# Fitting a minibinder to a nonpolar patch ringed by charges

The site on this RNA-directed DNA polymerase from Tanacetum cinerariifolium posed a mixed chemical problem. Its helices presented leucine, valine and methionine side chains beside acidic residues, while the surrounding loops added aromatic rings and positive charges. A binder had to cover the nonpolar surface while leaving nearby charges with either water or a partner. All structures and binding outcomes described here were computed, and none was measured.

Target sequence: MQTQTSNTLHNAIMEAGGKDRPPMLAPGNYVQWRSRIKRYIDTKPNHERIHYYLKNPPYKFTWADKEVPISEGSSVTTTETYMENYKNVSQDIRDQLNAEAEAVQIILTGIDNDIYSIVDACPNACEMWKAIERLKQGESINVQDLETNLY

Starting 93-residue minibinder: QRLELRPEVEDGGRSKEARQALLNARRYFRQFEIADDDAPSEFVGPVYSPELGRIGFLEAIVEEDGVRATIVDEDDEELAVFTFTTEEVFSRR

Computed backbone of the complex, before any changes:
Amino acid sequence: MQTQTSNTLHNAIMEAGGKDRPPMLAPGNYVQWRSRIKRYIDTKPNHERIHYYLKNPPYKFTWADKEVPISEGSSVTTTETYMENYKNVSQDIRDQLNAEAEAVQIILTGIDNDIYSIVDACPNACEMWKAIERLKQGESINVQDLETNLY
Amino acid sequence: QRLELRPEVEDGGRSKEARQALLNARRYFRQFEIADDDAPSEFVGPVYSPELGRIGFLEAIVEEDGVRATIVDEDDEELAVFTFTTEEVFSRR
């Protein structure tokens, strides 16, 4: 039995209480859910970037070069190739990555376990968003027949 | 303080936080299409909690026996630590 699983992170979430949560996708409610998600995003300071990353892939890390001293303290350098990551890119790139991470978590919080396996293979929020749309189009054909005036 | 898997989410024995960490680790490594010979042994990326309205960080390190994924806050305090198999993270399904 686990008695202290995720205490620090879980406790931080519980202590926050009262914060707005993204809407949950319910059966037959994709069109409404999509609209509510977009309105939820609109409450965020960085909403324009979050909307952008529902439609566009994020910044893609690449190999970069840096000059490093050939020995500690040397003024003579050599070029070393490194892979970019969150800690070694500019703040502007970090802001882009933060907005995409927020988009991902908004989507993940809004779906339940049976949809997780569909988005699990997706590399970014944009692909997750499209995958959910494609999944629900099979359902929405019938829903659209019943809810033609909902937007 | 290190985290253990929660018993109420035993999908294979994983808590919601562990499952999300695995998903983020998988999508980060897959998203960048890094070939095996170019694959980094470490990835750091943001993790956002809508409930908390803040960014933490996922640090994923490829080790001999698997992938160690750590969630840290802005002060580098460890919030959670998870271990996944290399296959779980890099599987193409």
């Amino acid at each position: 039995m686990q008695t202290q699983t995720s205490n620090t992170l879980h406790n931080a979430i519980m202590e926050a209480g009262g914060k707005d949560r993204p809407p949950m996708l319910a059966p037959g409610n994709y069109v409404q859910w999509r609209s509510r998600i977009k309105r939820y995003i609109d409450t965020k300071p960085n909403h324009e970037r979050i909307h952008y990353y529902l439609k566009n892939p994020p910044y893609k890390f690449t190999w970069a070069d840096k000059e490093v001293p050939i020995s500690e303290g040397s003024s003579v350098t050599t070029t070393e190739t490194y892979m970019e990551n969150y800690k070694n890119v500019s703040q502007d790139i970090r802001d882009q990555l933060n907005a995409e991470a927020e988009a991902v978590q908004i989507i993940l919080t809004g779906i339940d376990n049976d949809i997780y396996s569909i988005v699990d293979a997706c590399p970014n929020a944009c692909e997750m968003w499209k995958a959910i749309e494609r999944l629900k189009q099979g359902e929405s054909i019938n829903v659209q027949d019943l809810e033609t005036n909902l937007y | 303080q290190r985290l253990e898997l929660r018993p109420e989410v035993e999908d294979g024995g994983r808590s919601k936080e562990a499952r999300q960490a695995l998903l983020n680790a998988r999508r980060y490594f897959r998203q960048f299409e890094i070939a095996d010979d170019d694959a980094p042994s470490e990835f750091v990326g943001p993790v956002y909690s809508p409930e908390l309205g803040r960014i933490g960080f996922l640090e994923a390190i490829v080790e001999e026996d698997g992938v160690r994924a750590t969630i840290v806050d802005e002060d580098d305090e460890e919030l959670a630590v998870f271990t996944f198999t290399t296959e779980e993270v890099f599987s193409r399904r």

The binder's first helix placed L23 against target L108, Y116 and M128, with binder R26 and R27 forming salt bridges to target D120 and E100, respectively. Its first two strands lay against target residues including Y86, N98 and E102, and a loop reached target R21. Each trial was compared with the reference, the best design up to that point. Edits always name binder residues.

## The loop between the strands and the binder's periphery

Trial 1, Y28->R + E51->R + L52->P, ranked worse than the starting design. Binder E51 had formed a salt bridge with target R21, whereas arginine found no lasting partner. Binder L52 had rested against target I13 and A16, but proline only grazed target D20. Position 28 made no stable contact in either form. The pose shifted, and the loss of the loop's contacts was a plausible cause of the decline, though no edit was tested alone.

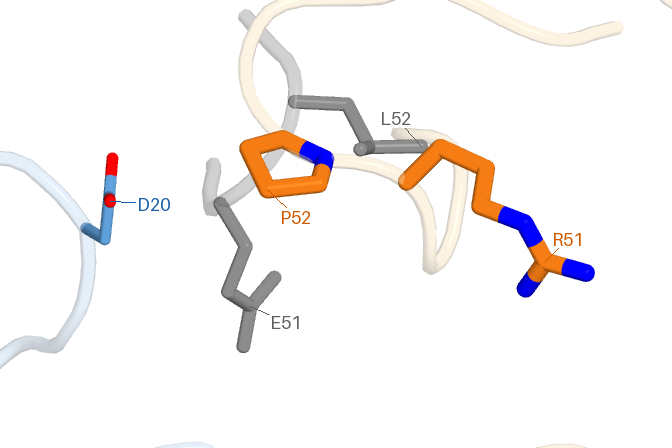
Binder edits E51->R + L52->P near target D20, with the old binder laid onto the new pose, old side chains in gray, new ones in orange and target residues in blue. Throughout, dashed lines are the polar contacts of just the one model drawn; a bond that most other predictions lack is treated as absent in the text.

In trial 2, L3->V + L5->F + F32->L reduced predicted binding. Binder positions 3 and 5 had no persistent contact with the target before or after. Leucine at 32 sat more fully against target F61 than phenylalanine had, so the contacts did not explain the loss.

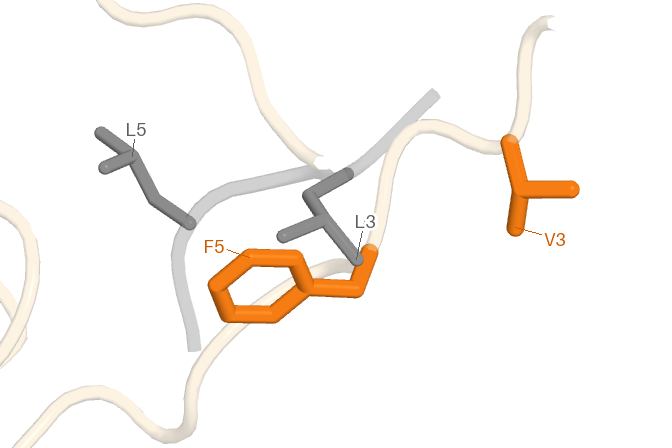
Binder edits L3->V + L5->F, with the old binder overlaid on the new pose and no target residue close enough to draw.

## Where helix, strands and loop met charged residues

Trial 3, R27->K + R30->H + Y48->L, underperformed in silico. Lysine at binder position 27 stayed against target P123 but lost the salt bridge to target E100, and histidine at 30 gave up a faint contact with target D120 and A121. Leucine at 48 touched target N98, A101 and E102, without tyrosine's hydrogen bond to E102 or its contact with Q105. Either lost polar interaction may have mattered. In this combination, keeping a positive charge was not enough to keep a salt bridge.

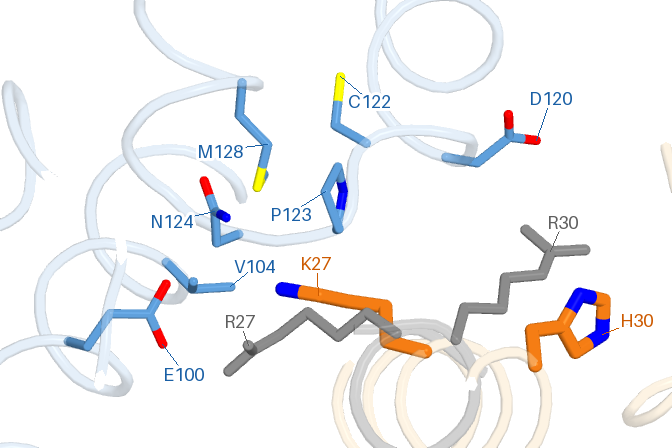
Binder edits R27->K + R30->H beside target E100, D120 and P123.

R27->I + F43->L + I55->Y, in trial 4, ranked far worse. Isoleucine at binder position 27 still met target P123 but had no charge to pair with target E100, and leucine at 43 lost touch with target F61. Tyrosine at 55 added hydrogen bonds to target E102 and the backbone of target N98. Such bonds must repay the cost of displacing water, and in the shifted pose they apparently did not offset the losses.

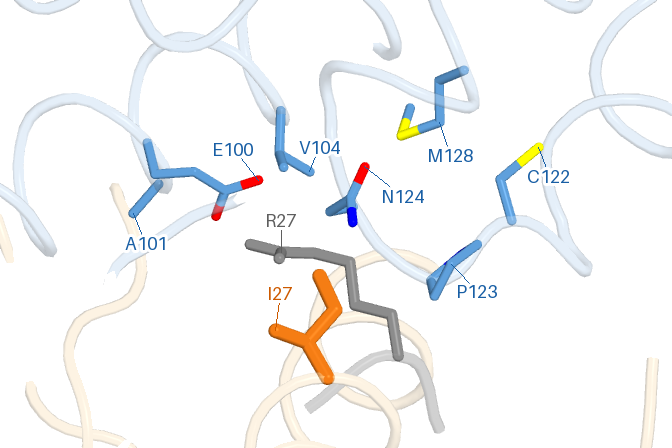
Binder edit R27->I among target E100, V104 and P123.

Trial 5 made the single edit E51->D, and predicted binding was reduced. Aspartate, one methylene shorter than glutamate, kept the salt bridge to target R21 but no longer nestled against that side chain. The binder moved, so that its Y28, Y48 and P50 gained contacts with target F61, N98 and T109, respectively, while its I55 left target N98. The cost could have been local or spread across this rearrangement.

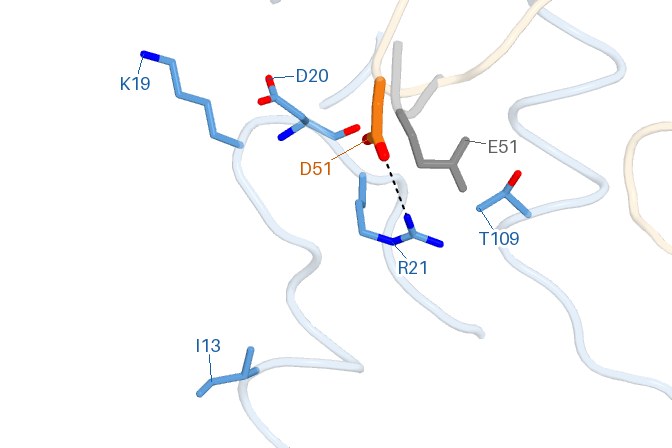
Binder edit E51->D near target I13, D20 and R21.

## Along the face of the first helix

Trial 6, Q31->M, outperformed the starting design in silico and became the reference. Glutamine had only brushed target K60. Methionine lay against target L97, and its backbone formed a hydrogen bond with that of target F61. A flexible nonpolar side chain probably suited the target leucine better than an amide did. The pose also adjusted: binder R30 reached target P123 and the backbone of A121, binder E33 met target K60, and binder F43 left target F61.

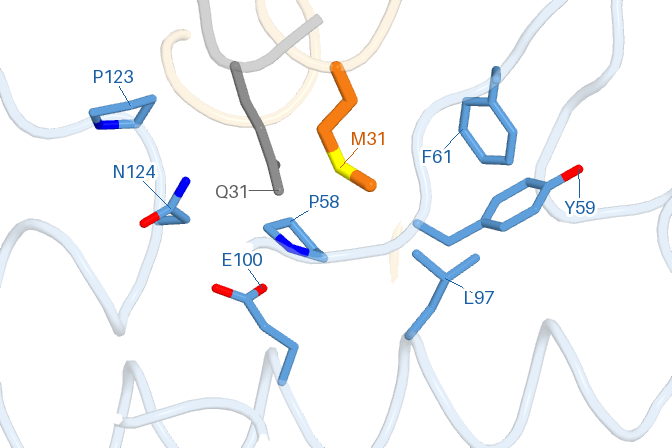
Binder edit Q31->M with target F61, L97, E100 and P123.

With L23->F + I34->E + P50->A in trial 7, predicted binding was improved. Binder L23 had touched target L108, Y116, D120 and M128. The larger phenylalanine gave up Y116, kept the others and reached target V104 and C122, suggesting fuller coverage of the nonpolar patch. Glutamate at 34 exchanged a contact with target M83 for a salt bridge to target K60, while alanine at 50 only skimmed target Q105, where proline had rested.

As the pose shifted, binder Q20 met target Q105 and binder R93 paired with target D120, although binder M31 lost its backbone hydrogen bond. No single edit could be credited. All three were carried forward with Q31->M as the new reference.

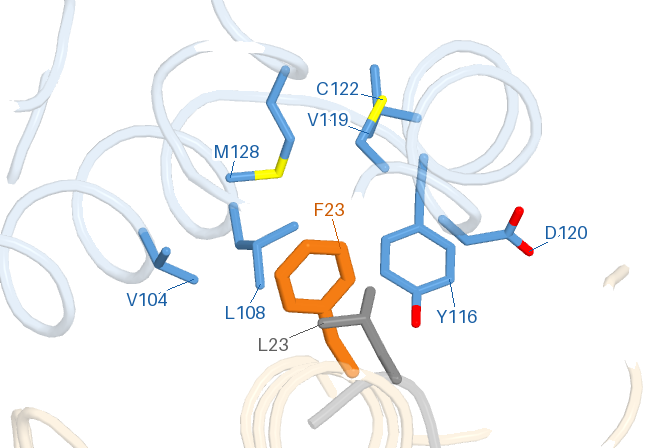
Binder edit L23->F surrounded by target V104, L108, Y116, C122 and M128.

Trial 8, R27->N + V47->E + G53->R, ranked far worse than this reference. Asparagine at binder position 27 remained beside target P123 but lost the salt bridge to target E100. Glutamate at 47 lost valine's marginal contact with target A101, and arginine at 53 brought a positive charge close to target K44. The pose moved as well. Removing an attraction while adding a repulsion offered a reasonable explanation for the large drop.

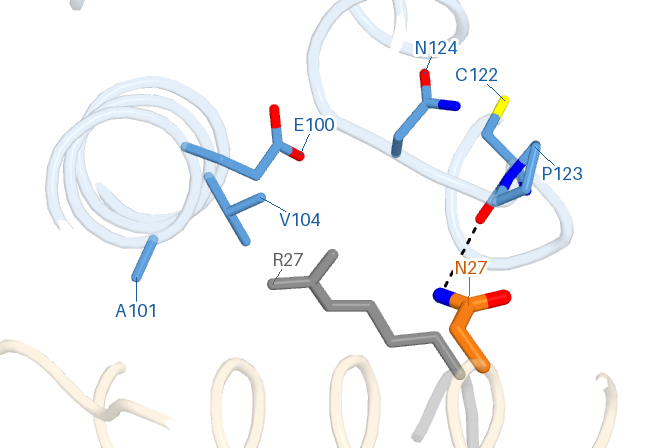
Binder edit R27->N facing target E100, V104 and P123.

## The start of the helix and the neighboring strand and loop

In trial 9, K16->R + R19->F + E51->D was expected to reduce affinity. Binder K16 had donated hydrogen bonds to the backbone of target T109 and I111, whereas arginine bonded to the backbone of target L108 and I111 and to target N113. Phenylalanine at 19 stayed against target Y116 but lost the hydrogen bonds that binder R19 had made with N113 and Y116. Aspartate at 51 made only glancing contact with target A16. Disturbing this polar network may have been costly, although the pose changed too.

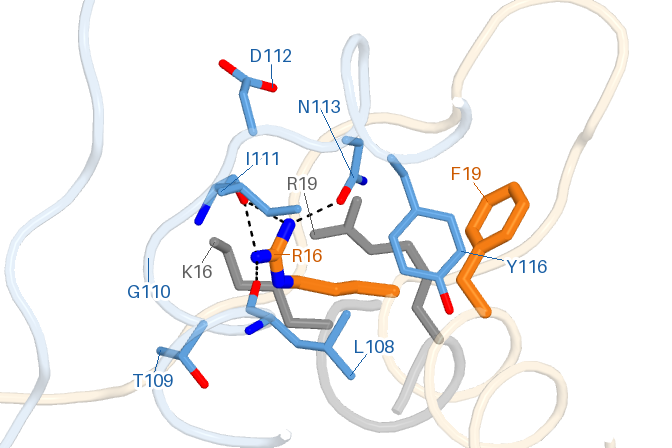
Binder edits K16->R + R19->F alongside target L108, T109, I111, N113 and Y116.

Trial 10, E4->R + Q20->T + Y48->M, underperformed in silico. Binder position 4 stayed out of the interface. The shorter threonine at 20 kept target L108 but no longer reached target Q105, while methionine at 48 met target E102 and Q105, as tyrosine had. The salt bridge between binder R93 and target D120 also disappeared, leaving several possible causes.

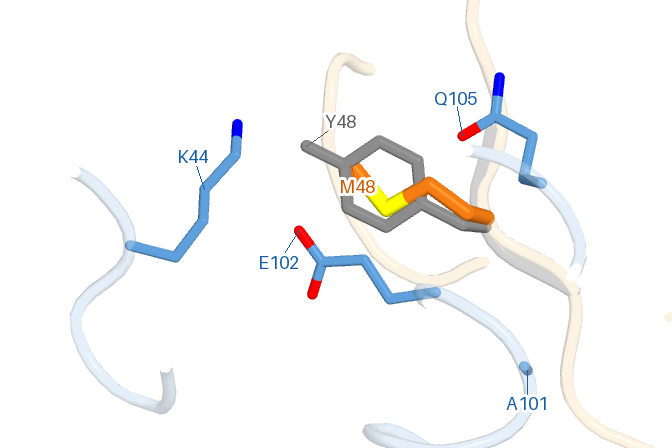
Binder edit Y48->M near target K44, A101, E102 and Q105.

Trial 11 applied E51->D alone to the current reference, and predicted binding was greatly reduced. Here binder E51 had no stable partner, whereas aspartate touched target I13 and formed a salt bridge with target R21. In the accompanying shift, binder F43 regained target F61, but binder K16 lost its hydrogen bond to target T109 and binder Q20 left target Q105. The loop may have gained its contacts at the helix's expense, which showed why a new salt bridge should be judged with the whole interface.

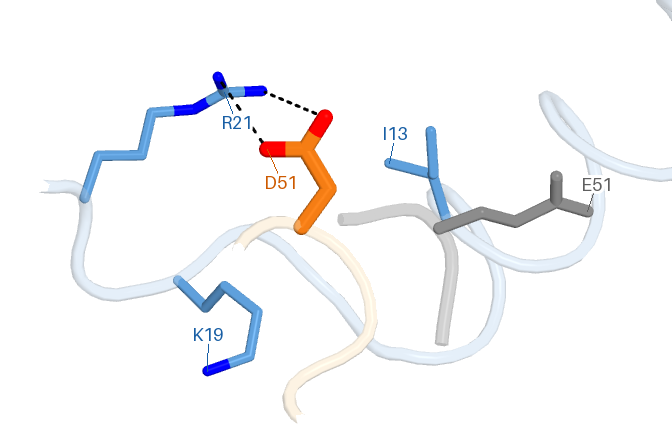
Binder edit E51->D near target I13, K19 and R21, with the old binder laid onto the new pose.

R6->T + K16->R + Y48->M ranked worse in trial 12. Neither residue at binder position 6 engaged the target, and methionine at 48 kept tyrosine's neighbors. Arginine at 16 bonded to the backbone of target L108 in place of T109 and I111. Lysine's compact ammonium group may have fitted those carbonyls better than a broad guanidinium did, but this edit was never isolated.

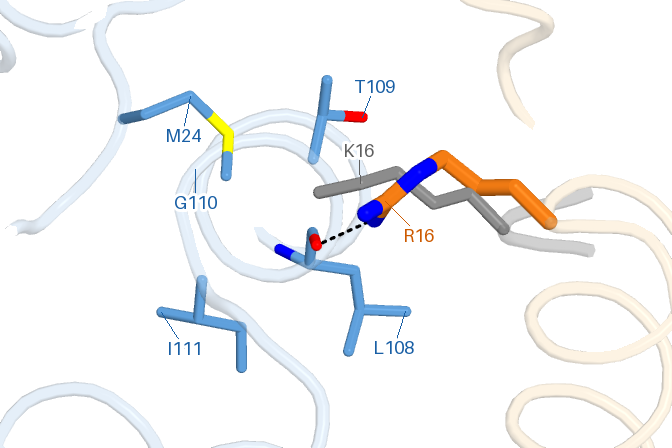
Binder edit K16->R beside target L108, T109, G110 and I111.

## The strands and the amino terminus

Trial 13, R54->E, was expected to reduce affinity. Neither side chain held a lasting contact with the target, yet the pose shifted, and binder Q20 traded its contact with target Q105 for a hydrogen bond to target T109. The charge reversal might have acted through longer-range electrostatics or the binder's own structure, but direct contacts gave no answer.

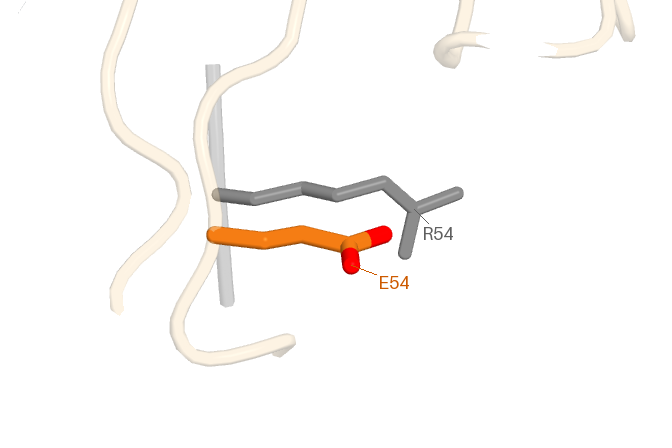
Binder edit R54->E, with no target residue near enough to be shown.

After R2->K in trial 14, predicted binding was essentially unchanged, and the reference was retained. The edit preserved a positive charge at a binder position that did not engage the target, consistent with the neutral result.

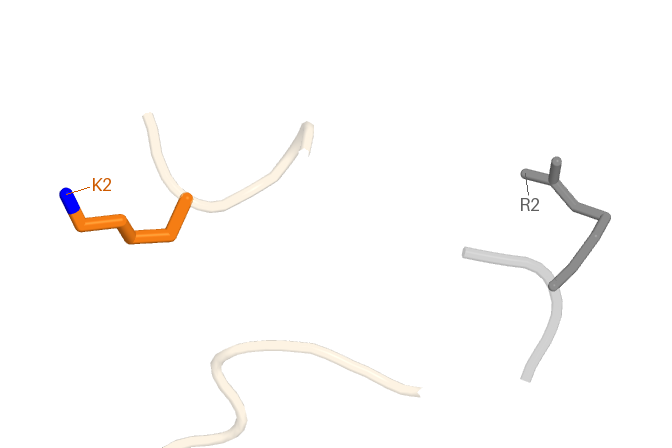
Binder edit R2->K, with the old binder overlaid on the new pose and no target residue within drawing range.

Trial 15, Y48->M alone, underperformed in silico. Methionine still lay against target E102 and Q105, but the pose moved, bringing binder R27 onto target V104 and taking binder Q20 away from target Q105. Tyrosine's rigid, flat ring may have supported the interface better than an aliphatic chain could. This edit could therefore have contributed to the losses in trials 10 and 12.

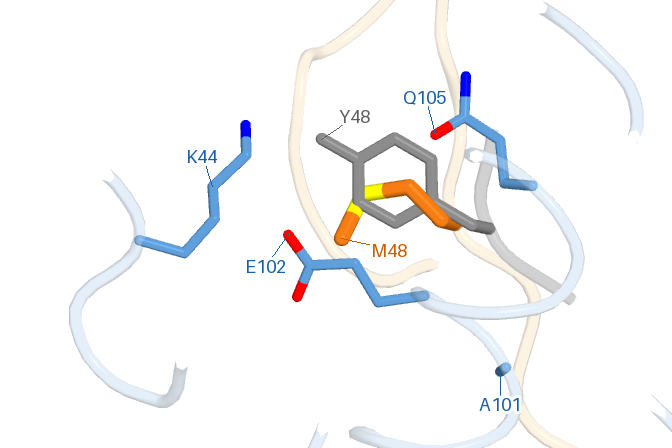
Binder edit Y48->M with target K44, A101, E102 and Q105.

## The interface as a whole

The best design was the one from trial 7, carrying L23->F + Q31->M + I34->E + P50->A. It ranked far better than the start, and its interface was predicted with confidence.

Final sequence: QRLELRPEVEDGGRSKEARQALFNARRYFRMFEEADDDAPSEFVGPVYSAELGRIGFLEAIVEEDGVRATIVDEDDEELAVFTFTTEEVFSRR

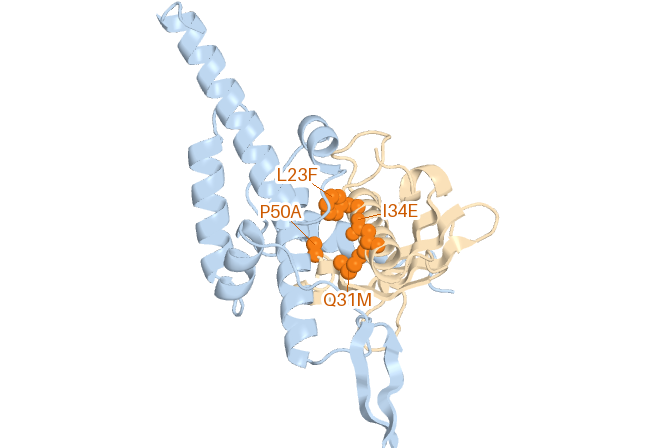
The whole final complex, with the target in pale blue, the binder in pale orange and side chains that differ from the start as orange spheres.

The predictions favored a binder helix with nonpolar side chains at 23 and 31: phenylalanine against target V104, L108, C122 and M128, and methionine against target F61. Only the methionine's benefit was shown in isolation. Around them, the preferred design matched binder K16 to the backbone of target T109 and I111, binder R19 to target N113 and Y116, and binder Q20 to target Q105 and L108. Binder R27, E34 and R93 supplied opposite charges for target E100, K60 and D120, respectively. On the strands, nonpolar binder P46, I55 and F57 covered the region of target Y86 and N98, and the aromatic binder Y48 lay over target E102 and Q105.

The predictions disfavored aspartate at binder position 51, methionine at 48 and glutamate at 54, each tested alone. Designs that replaced binder K16, R19, Q20 or R27, or put a positive charge near target K44, also ranked worse, although those edits always came with others. Overall, the predictions favored covering the nonpolar patch while preserving the helix's polar partnerships around it.